Fitting a minibinder to the aromatic face of an IS4 transposase

This site on an IS4 family transposase from Paraburkholderia posed a problem of mixed chemistry. One part was a greasy helical surface of aromatic and sulfur-containing side chains, while the other offered small alanines and a run of hydroxyl groups. A 63-residue helical binder had to cover the first without leaving polar groups stranded at the second. Everything said here about binding, structures and outcomes alike, comes from computed predictions rather than measurements.

Target sequence: SWRIFWLTMISRCAPQAPAEAAFTSTEMDLLERLVPDLPAAAQAPPLLRNLIKVARLGGYLARASDAPPGNTVTWRGMQRLTDIQLGYELALNRSG

Starting binder: DRELLLEASSQMVEQAGREKGLSERDIRRGLRRARRIVESSPSVEEGVVRFLRFPLEWIRRNQ

Here is the predicted structure of the unmutated complex.
Amino acid sequence: SWRIFWLTMISRCAPQAPAEAAFTSTEMDLLERLVPDLPAAAQAPPLLRNLIKVARLGGYLARASDAPPGNTVTWRGMQRLTDIQLGYELALNRSG
Amino acid sequence: DRELLLEASSQMVEQAGREKGLSERDIRRGLRRARRIVESSPSVEEGVVRFLRFPLEWIRRNQ
């Protein structure tokens, strides 16, 4: 729950903060691999760009007429990213 | 919600410290500093803004 709180607060209070304030380098790398940029989102600040990718991982459609992502899809996306990262790290341990 | 901010700031300090390879002692010092920033801030929103500057400066000082 602290992750959703932090994402909500930093997006509201400091939307121009660097993405590293909200995401680890591994999370950002995984999001780049998993979720291609939409043309409009490529121009967003890096923090918002990654937040939108998380929401899309959770089912947010990101159509031009859509409202900003809500907490439910963002939370689902964070759960999926966490599970994917666990699998990624487990695979690295087996390879190493 | 100040309790959630304290939790979030603590997790971010631990995460940043581990990523940069800081010692356990340096991480504990960072945690104390982050708690002081949050506890001294007049609002949760001000705590977020003040804390955002802290991790980058703390990492630089300890490298």

Initially, the binder's first helix lay across target W2, F5 and W6 and extended to T24 and S25, while its third helix met target W6, M9, I10 and C13. Each step was compared with the reference, the best design up to that point. Mutations always refer to the binder.

Step 1 combined E19D and E45Q, and the calculation disfavored it. Binder E19 had hydrogen bonded to target S25, and E45 had rested against target M9 and C13. Shortening one acid and neutralizing the other left no reliable pose, so even conservative changes could matter.

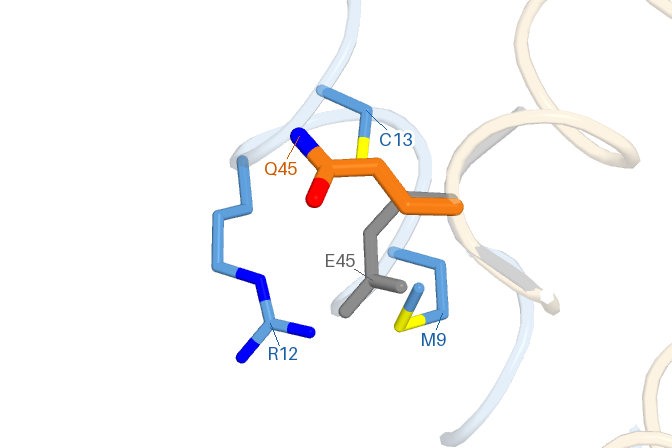
E45Q overlaid on the earlier pose near target M9, R12 and C13, with the old side chain gray, the new one orange and target residues blue. Here and below, any dashes link polar atoms that lie close in one sampled model; a bond that most other predictions lack is treated as absent in the text.

In step 2, S9V, Q15I and S43N were predicted to be harmful. Only Q15 had made a steady contact, with target T24, and a branched hydrocarbon may have suited that polar spot less well. The complex could not be placed with confidence, leaving the cause open.

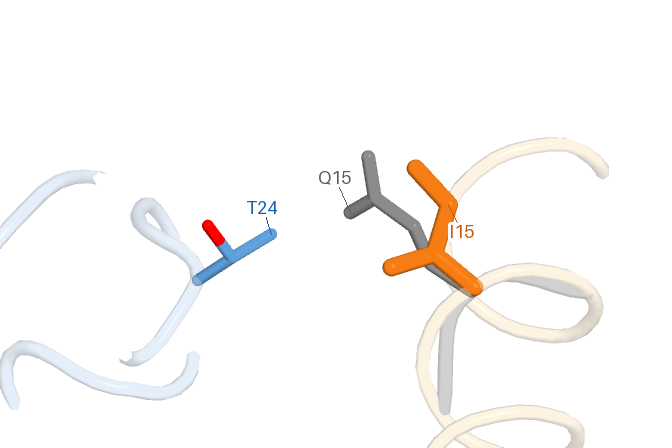
Q15I overlaid on the earlier pose beside target T24.

Step 3 brought L4A, A8G and E19I, which the calculation disfavored. Binder L4 had covered target F5, A8 had sat against target W2 and W6, and E19 had bonded to target S25. No dependable pose emerged, plausibly because the mutations removed both nonpolar surface and a hydrogen bond acceptor.

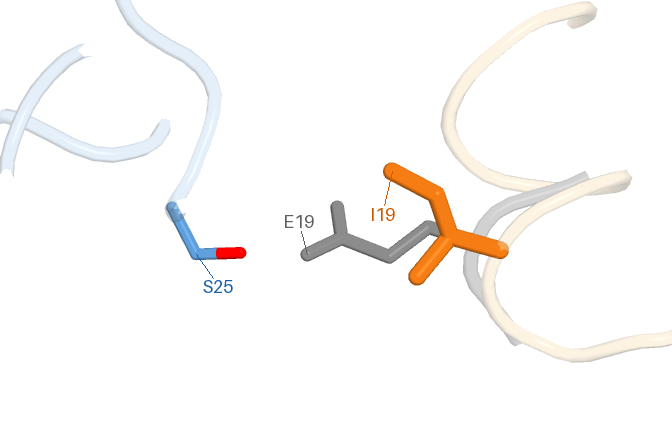
E19I overlaid on the earlier pose beside target S25.

G30A, P42S and L56M, in step 4, were predicted to be very helpful. None of these positions had held a steady target contact, but the flexible M56 now reached target A21. Binder E19 added contact with target T24, and V44 replaced V48 against target M9. A30 and S42 stayed off the interface, though alanine may have steadied the second helix. All three mutations entered the reference, sharing the credit.

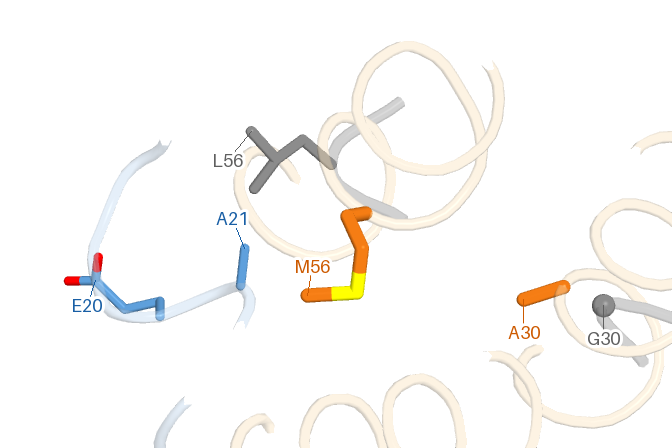
L56M and G30A, shown with target E20 and A21.

Step 5 tried L5V, Q11K and E19M and was strongly disfavored. In the reference, L5 touched target F5, Q11 touched target W2, and E19 hydrogen bonded to the hydroxyl of target S25 and the backbone of S25 and T26. Methionine could not reproduce that network, which may partly explain why the variant had no trustworthy pose.

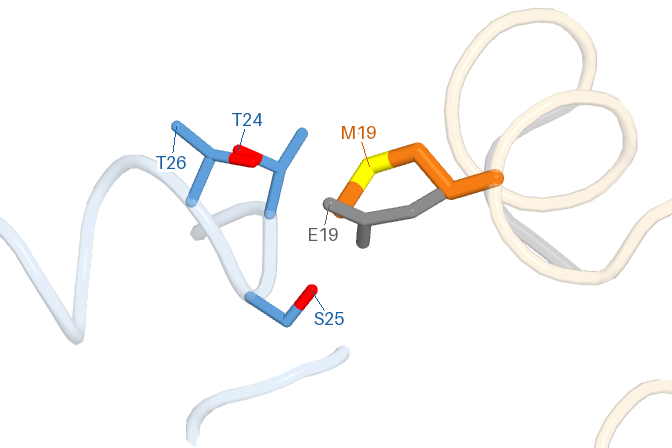
E19M overlaid on the earlier pose near target T24, S25 and T26.

Step 6, V49I with P55F, was strongly favored. Binder V49 had grazed target C13, and I49 made no steady contact. F55, unlike the proline, lay against target A21, whose small methyl group leaves room for a ring. Removing proline may also have regularized the third helix. Binder L52 gained target A21, M56 gained target P18, and V48 took target M9 back from V44. Both mutations were carried forward.

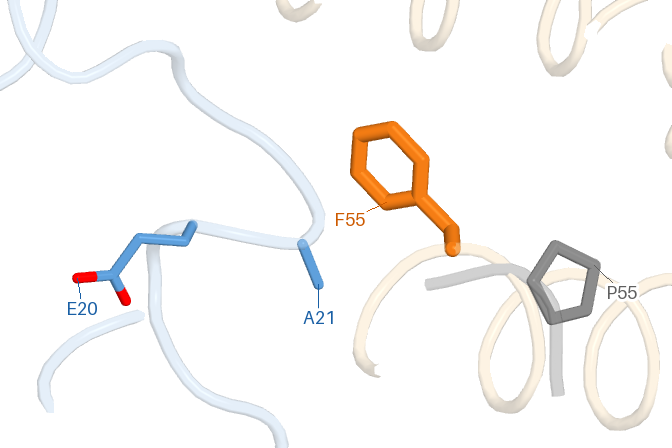
P55F beside target E20 and A21.

The calculation strongly disfavored step 7, A8I with Q11L. Binder A8 had nestled against target W2 and W6, with Q11 also on W2. Both replacements were greasier, yet the pose became uncertain. Isoleucine was perhaps too bulky for a space that had held a methyl group.

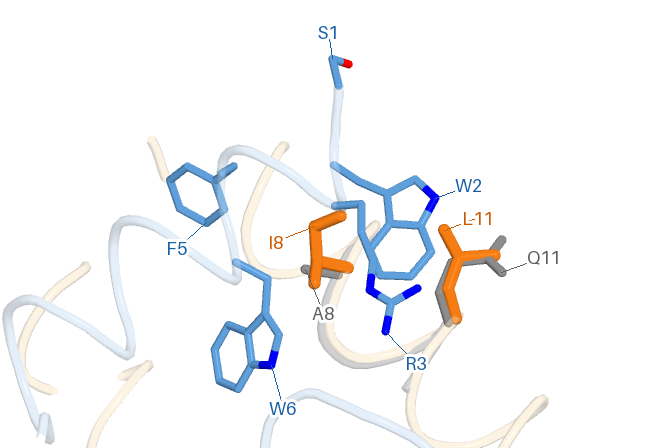
A8I and Q11L overlaid on the earlier pose among target S1, W2, R3, F5 and W6.

L5W, Q15S and E19D made up step 8 and were predicted to be very harmful. Binder W5 kept target F5 but lost W6, while S15 only brushed target T24. D19 still bonded to target S25 but no longer to T26, suggesting that the same charge on a shorter arm was insufficient. Binder L52 also left target A21.

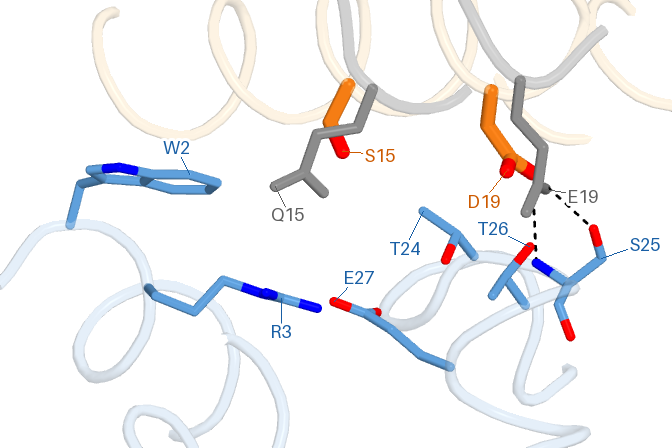
E19D and Q15S with target W2, R3, T24, S25, T26 and E27.

Step 9 paired M12V with E45V, and the calculation came out heavily against it. Binder M12 had spanned target W2, W6 and A22, and E45 had leaned on target C13. Short, branched valine probably lacked that reach and is also a poorer helix former. No convincing pose was found.

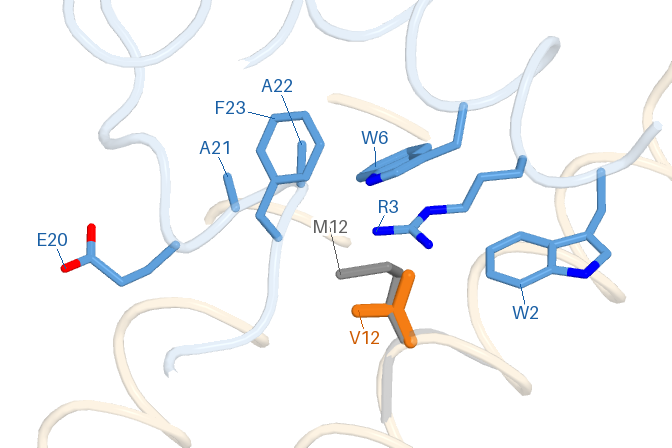
M12V overlaid on the earlier pose with target W2, R3, W6 and E20 through F23.

In step 10, L5H, M12W and F51V were strongly disfavored. All three original side chains had touched target W6, so its cover was made more polar, bulkier and thinner in different places at once. The binding arrangement was unresolved, and no single mutation could be blamed.

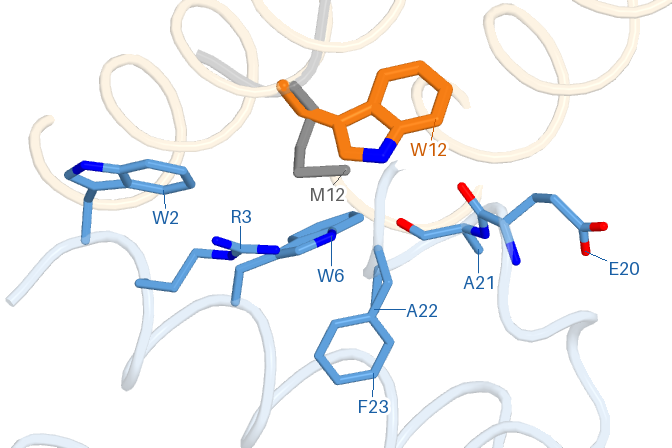
M12W overlaid on the earlier pose with target W2, R3, W6 and E20 through F23.

Step 11 introduced E19F and V48Y, a pair predicted to be very harmful. Binder V48 had fitted among target W6, M9 and C13, where tyrosine may have been too large. Phenylalanine could not supply the hydrogen bonds of E19, and the model settled on no firm pose.

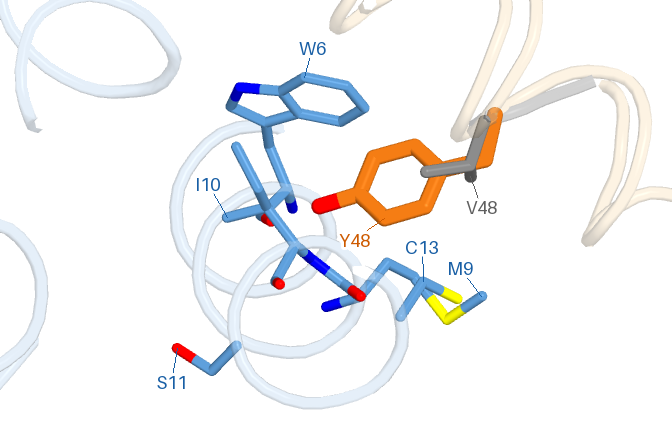
V48Y overlaid on the earlier pose with target W6, M9, I10, S11 and C13.

D1N and E19M, in step 12, were strongly disfavored. Binder residue 1 skimmed target F5 both before and after. M19 retained contact with target T24 but lost every hydrogen bond to S25 and T26, and binder F55 slipped off target A21. With so little change at the terminus, losing the carboxylate was the likelier cause.

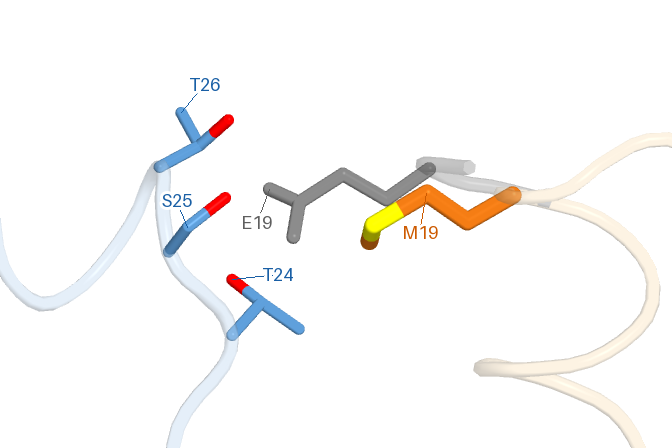
E19M near target T24, S25 and T26.

For step 13, E7L with E19H, the prediction was a harmful effect. Binder L7 lay on target W2 as the glutamate had. H19 still touched target T24 and S25 and hydrogen bonded to T26, but the bonds to S25 and the backbone were gone. Histidine appeared to be only a partial substitute.

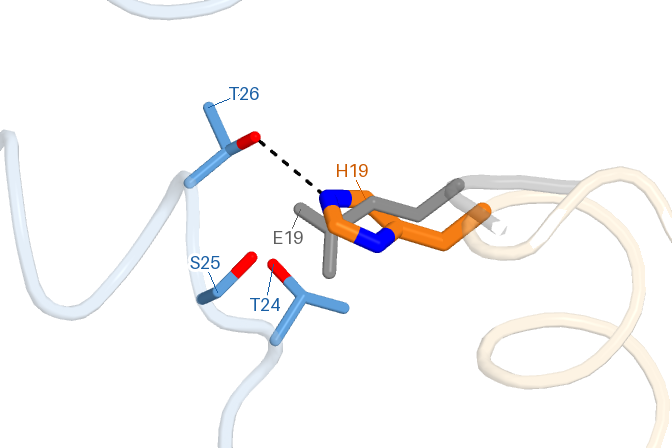
E19H near target T24, S25 and T26.

Step 14 combined Q11P, Q15I and E19R and was predicted to be very harmful. P11 stayed on target W2, although proline tends to disrupt helices, and I15 shifted from target T24 to W2. R19 touched target T24 without hydrogen bonding, consistent with a donor replacing an acceptor. Binder E7 lost target W2, and M12 lost target A22.

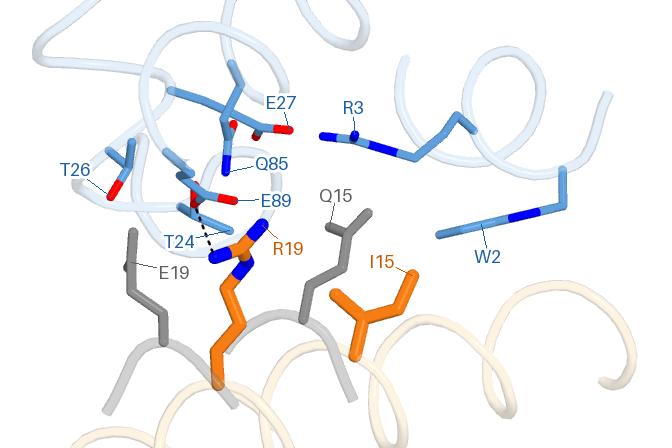
E19R and Q15I with target W2, R3, T24, T26, E27, Q85 and E89.

L5K and Q11A followed in step 15, and the calculation strongly disfavored them. K5 kept target F5 but lost W6, while A11 still touched target W2. New contacts elsewhere, including a salt bridge from binder E45 to target R12, did not compensate. Trading leucine for a charged residue beside aromatic rings was a plausible cost.

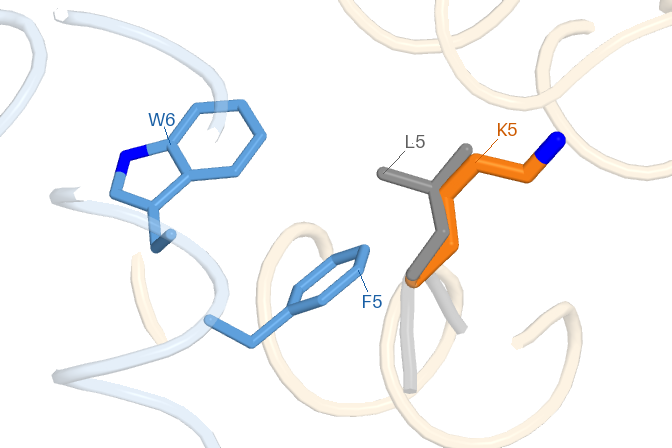
L5K beside target F5 and W6.

Step 16, with M12Y, E19T and E45G, was predicted to be very harmful. It put a rigid ring where methionine had fitted against target W2, W6 and A22, removed the carboxylate at target S25 and T26, and deleted the side chain on target C13. Any of these could explain the lack of a credible pose.

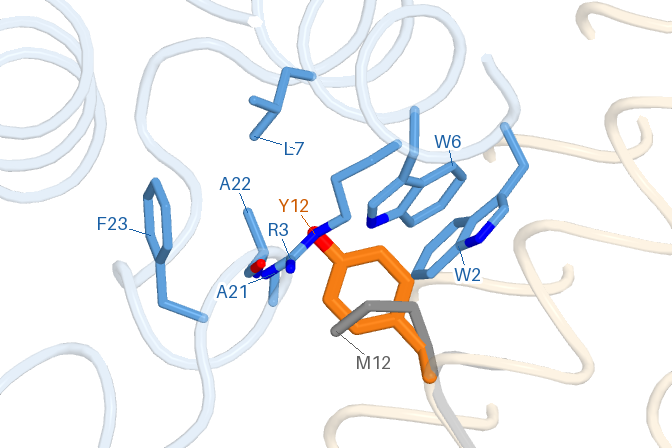
M12Y overlaid on the earlier pose with target W2, R3, W6, L7, A21, A22 and F23.

In step 17, L4M and L52V were favored by the calculation. Where L4 had touched only target F5, the longer M4 also reached S1 and W2. V52 kept target I10 and exchanged A21 for W6. Binder Q15 gained target W2, while E19 lost its contact with target T24. Fuller coverage of the tryptophans may explain the gain, and both mutations joined the reference.

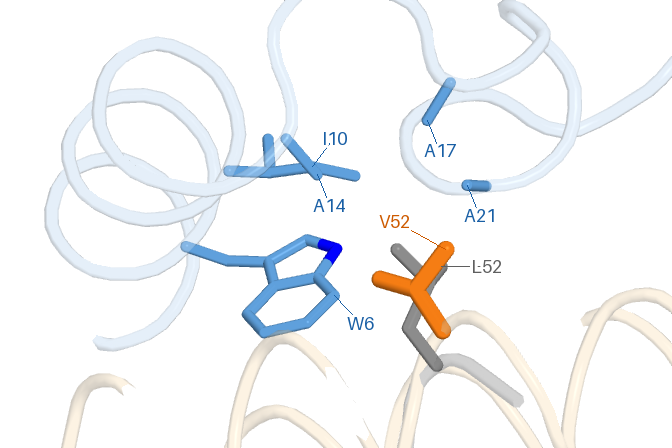
L52V with target W6, I10, A14, A17 and A21.

Step 18 tried E7I, E19F and I49M, which were predicted to be harmful. I7 remained on target W2, and M49 turned a glancing contact with target C13 into a steady one. F19 lay against target S25 but gave up the hydrogen bonds to S25 and T26, a loss that apparently outweighed the added packing.

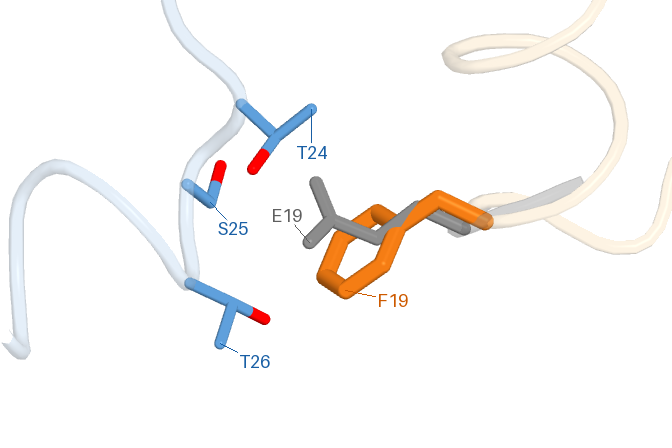
E19F near target T24, S25 and T26.

A8Y and E45I, in step 19, were strongly disfavored. Tyrosine replaced the small alanine against target W2 and W6, and isoleucine replaced the glutamate on target C13. No pose was reliable enough to interpret, but crowding at position 8 would fit the result with isoleucine in step 7.

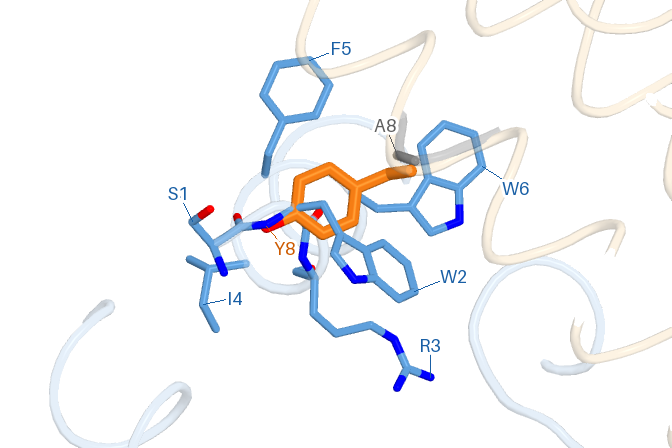
A8Y overlaid on the earlier pose with target S1 through W6.

The best design overall came from step 17, carrying L4M, G30A, P42S, V49I, L52V, P55F and L56M. The calculation strongly favored it over the start and modelled its interface with confidence.

Final binder: DREMLLEASSQMVEQAGREKGLSERDIRRALRRARRIVESSSSVEEGVIRFVRFFMEWIRRNQ

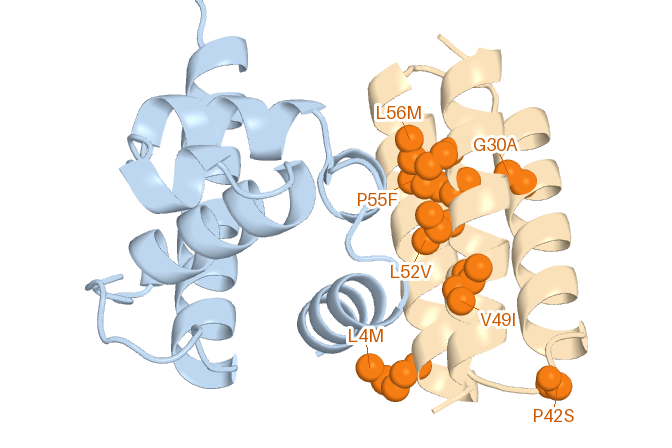
The final complex, with the target pale blue, the binder pale orange and side chains that differ from the start as orange spheres.

For this target, the predictions favored closely fitted nonpolar cover over W2, F5 and W6. On the binder, that meant flexible methionines at 4 and 12, leucine at 5 and a small alanine at 8, with E7, Q11 and Q15 bordering target W2. Along the third helix, compact V48 and V52 and aromatic F51 covered target W6, M9 and I10, with V48 and E45 against target C13. Large hydrophobic residues at 55 and 56 extended the interface to target A21 and its neighbors. At the polar end, the predictions favored glutamate at 19, long enough to accept hydrogen bonds from target S25 and T26.

The calculation disfavored every variant that replaced binder L5, A8, Q11, M12, Q15, E19 or E45. Since mutations always came in groups, these are inferences about individual positions, but they suggest avoiding extra bulk at 8, 12 and 48, charge at 5, proline within the helices, and the loss of glutamate at 19.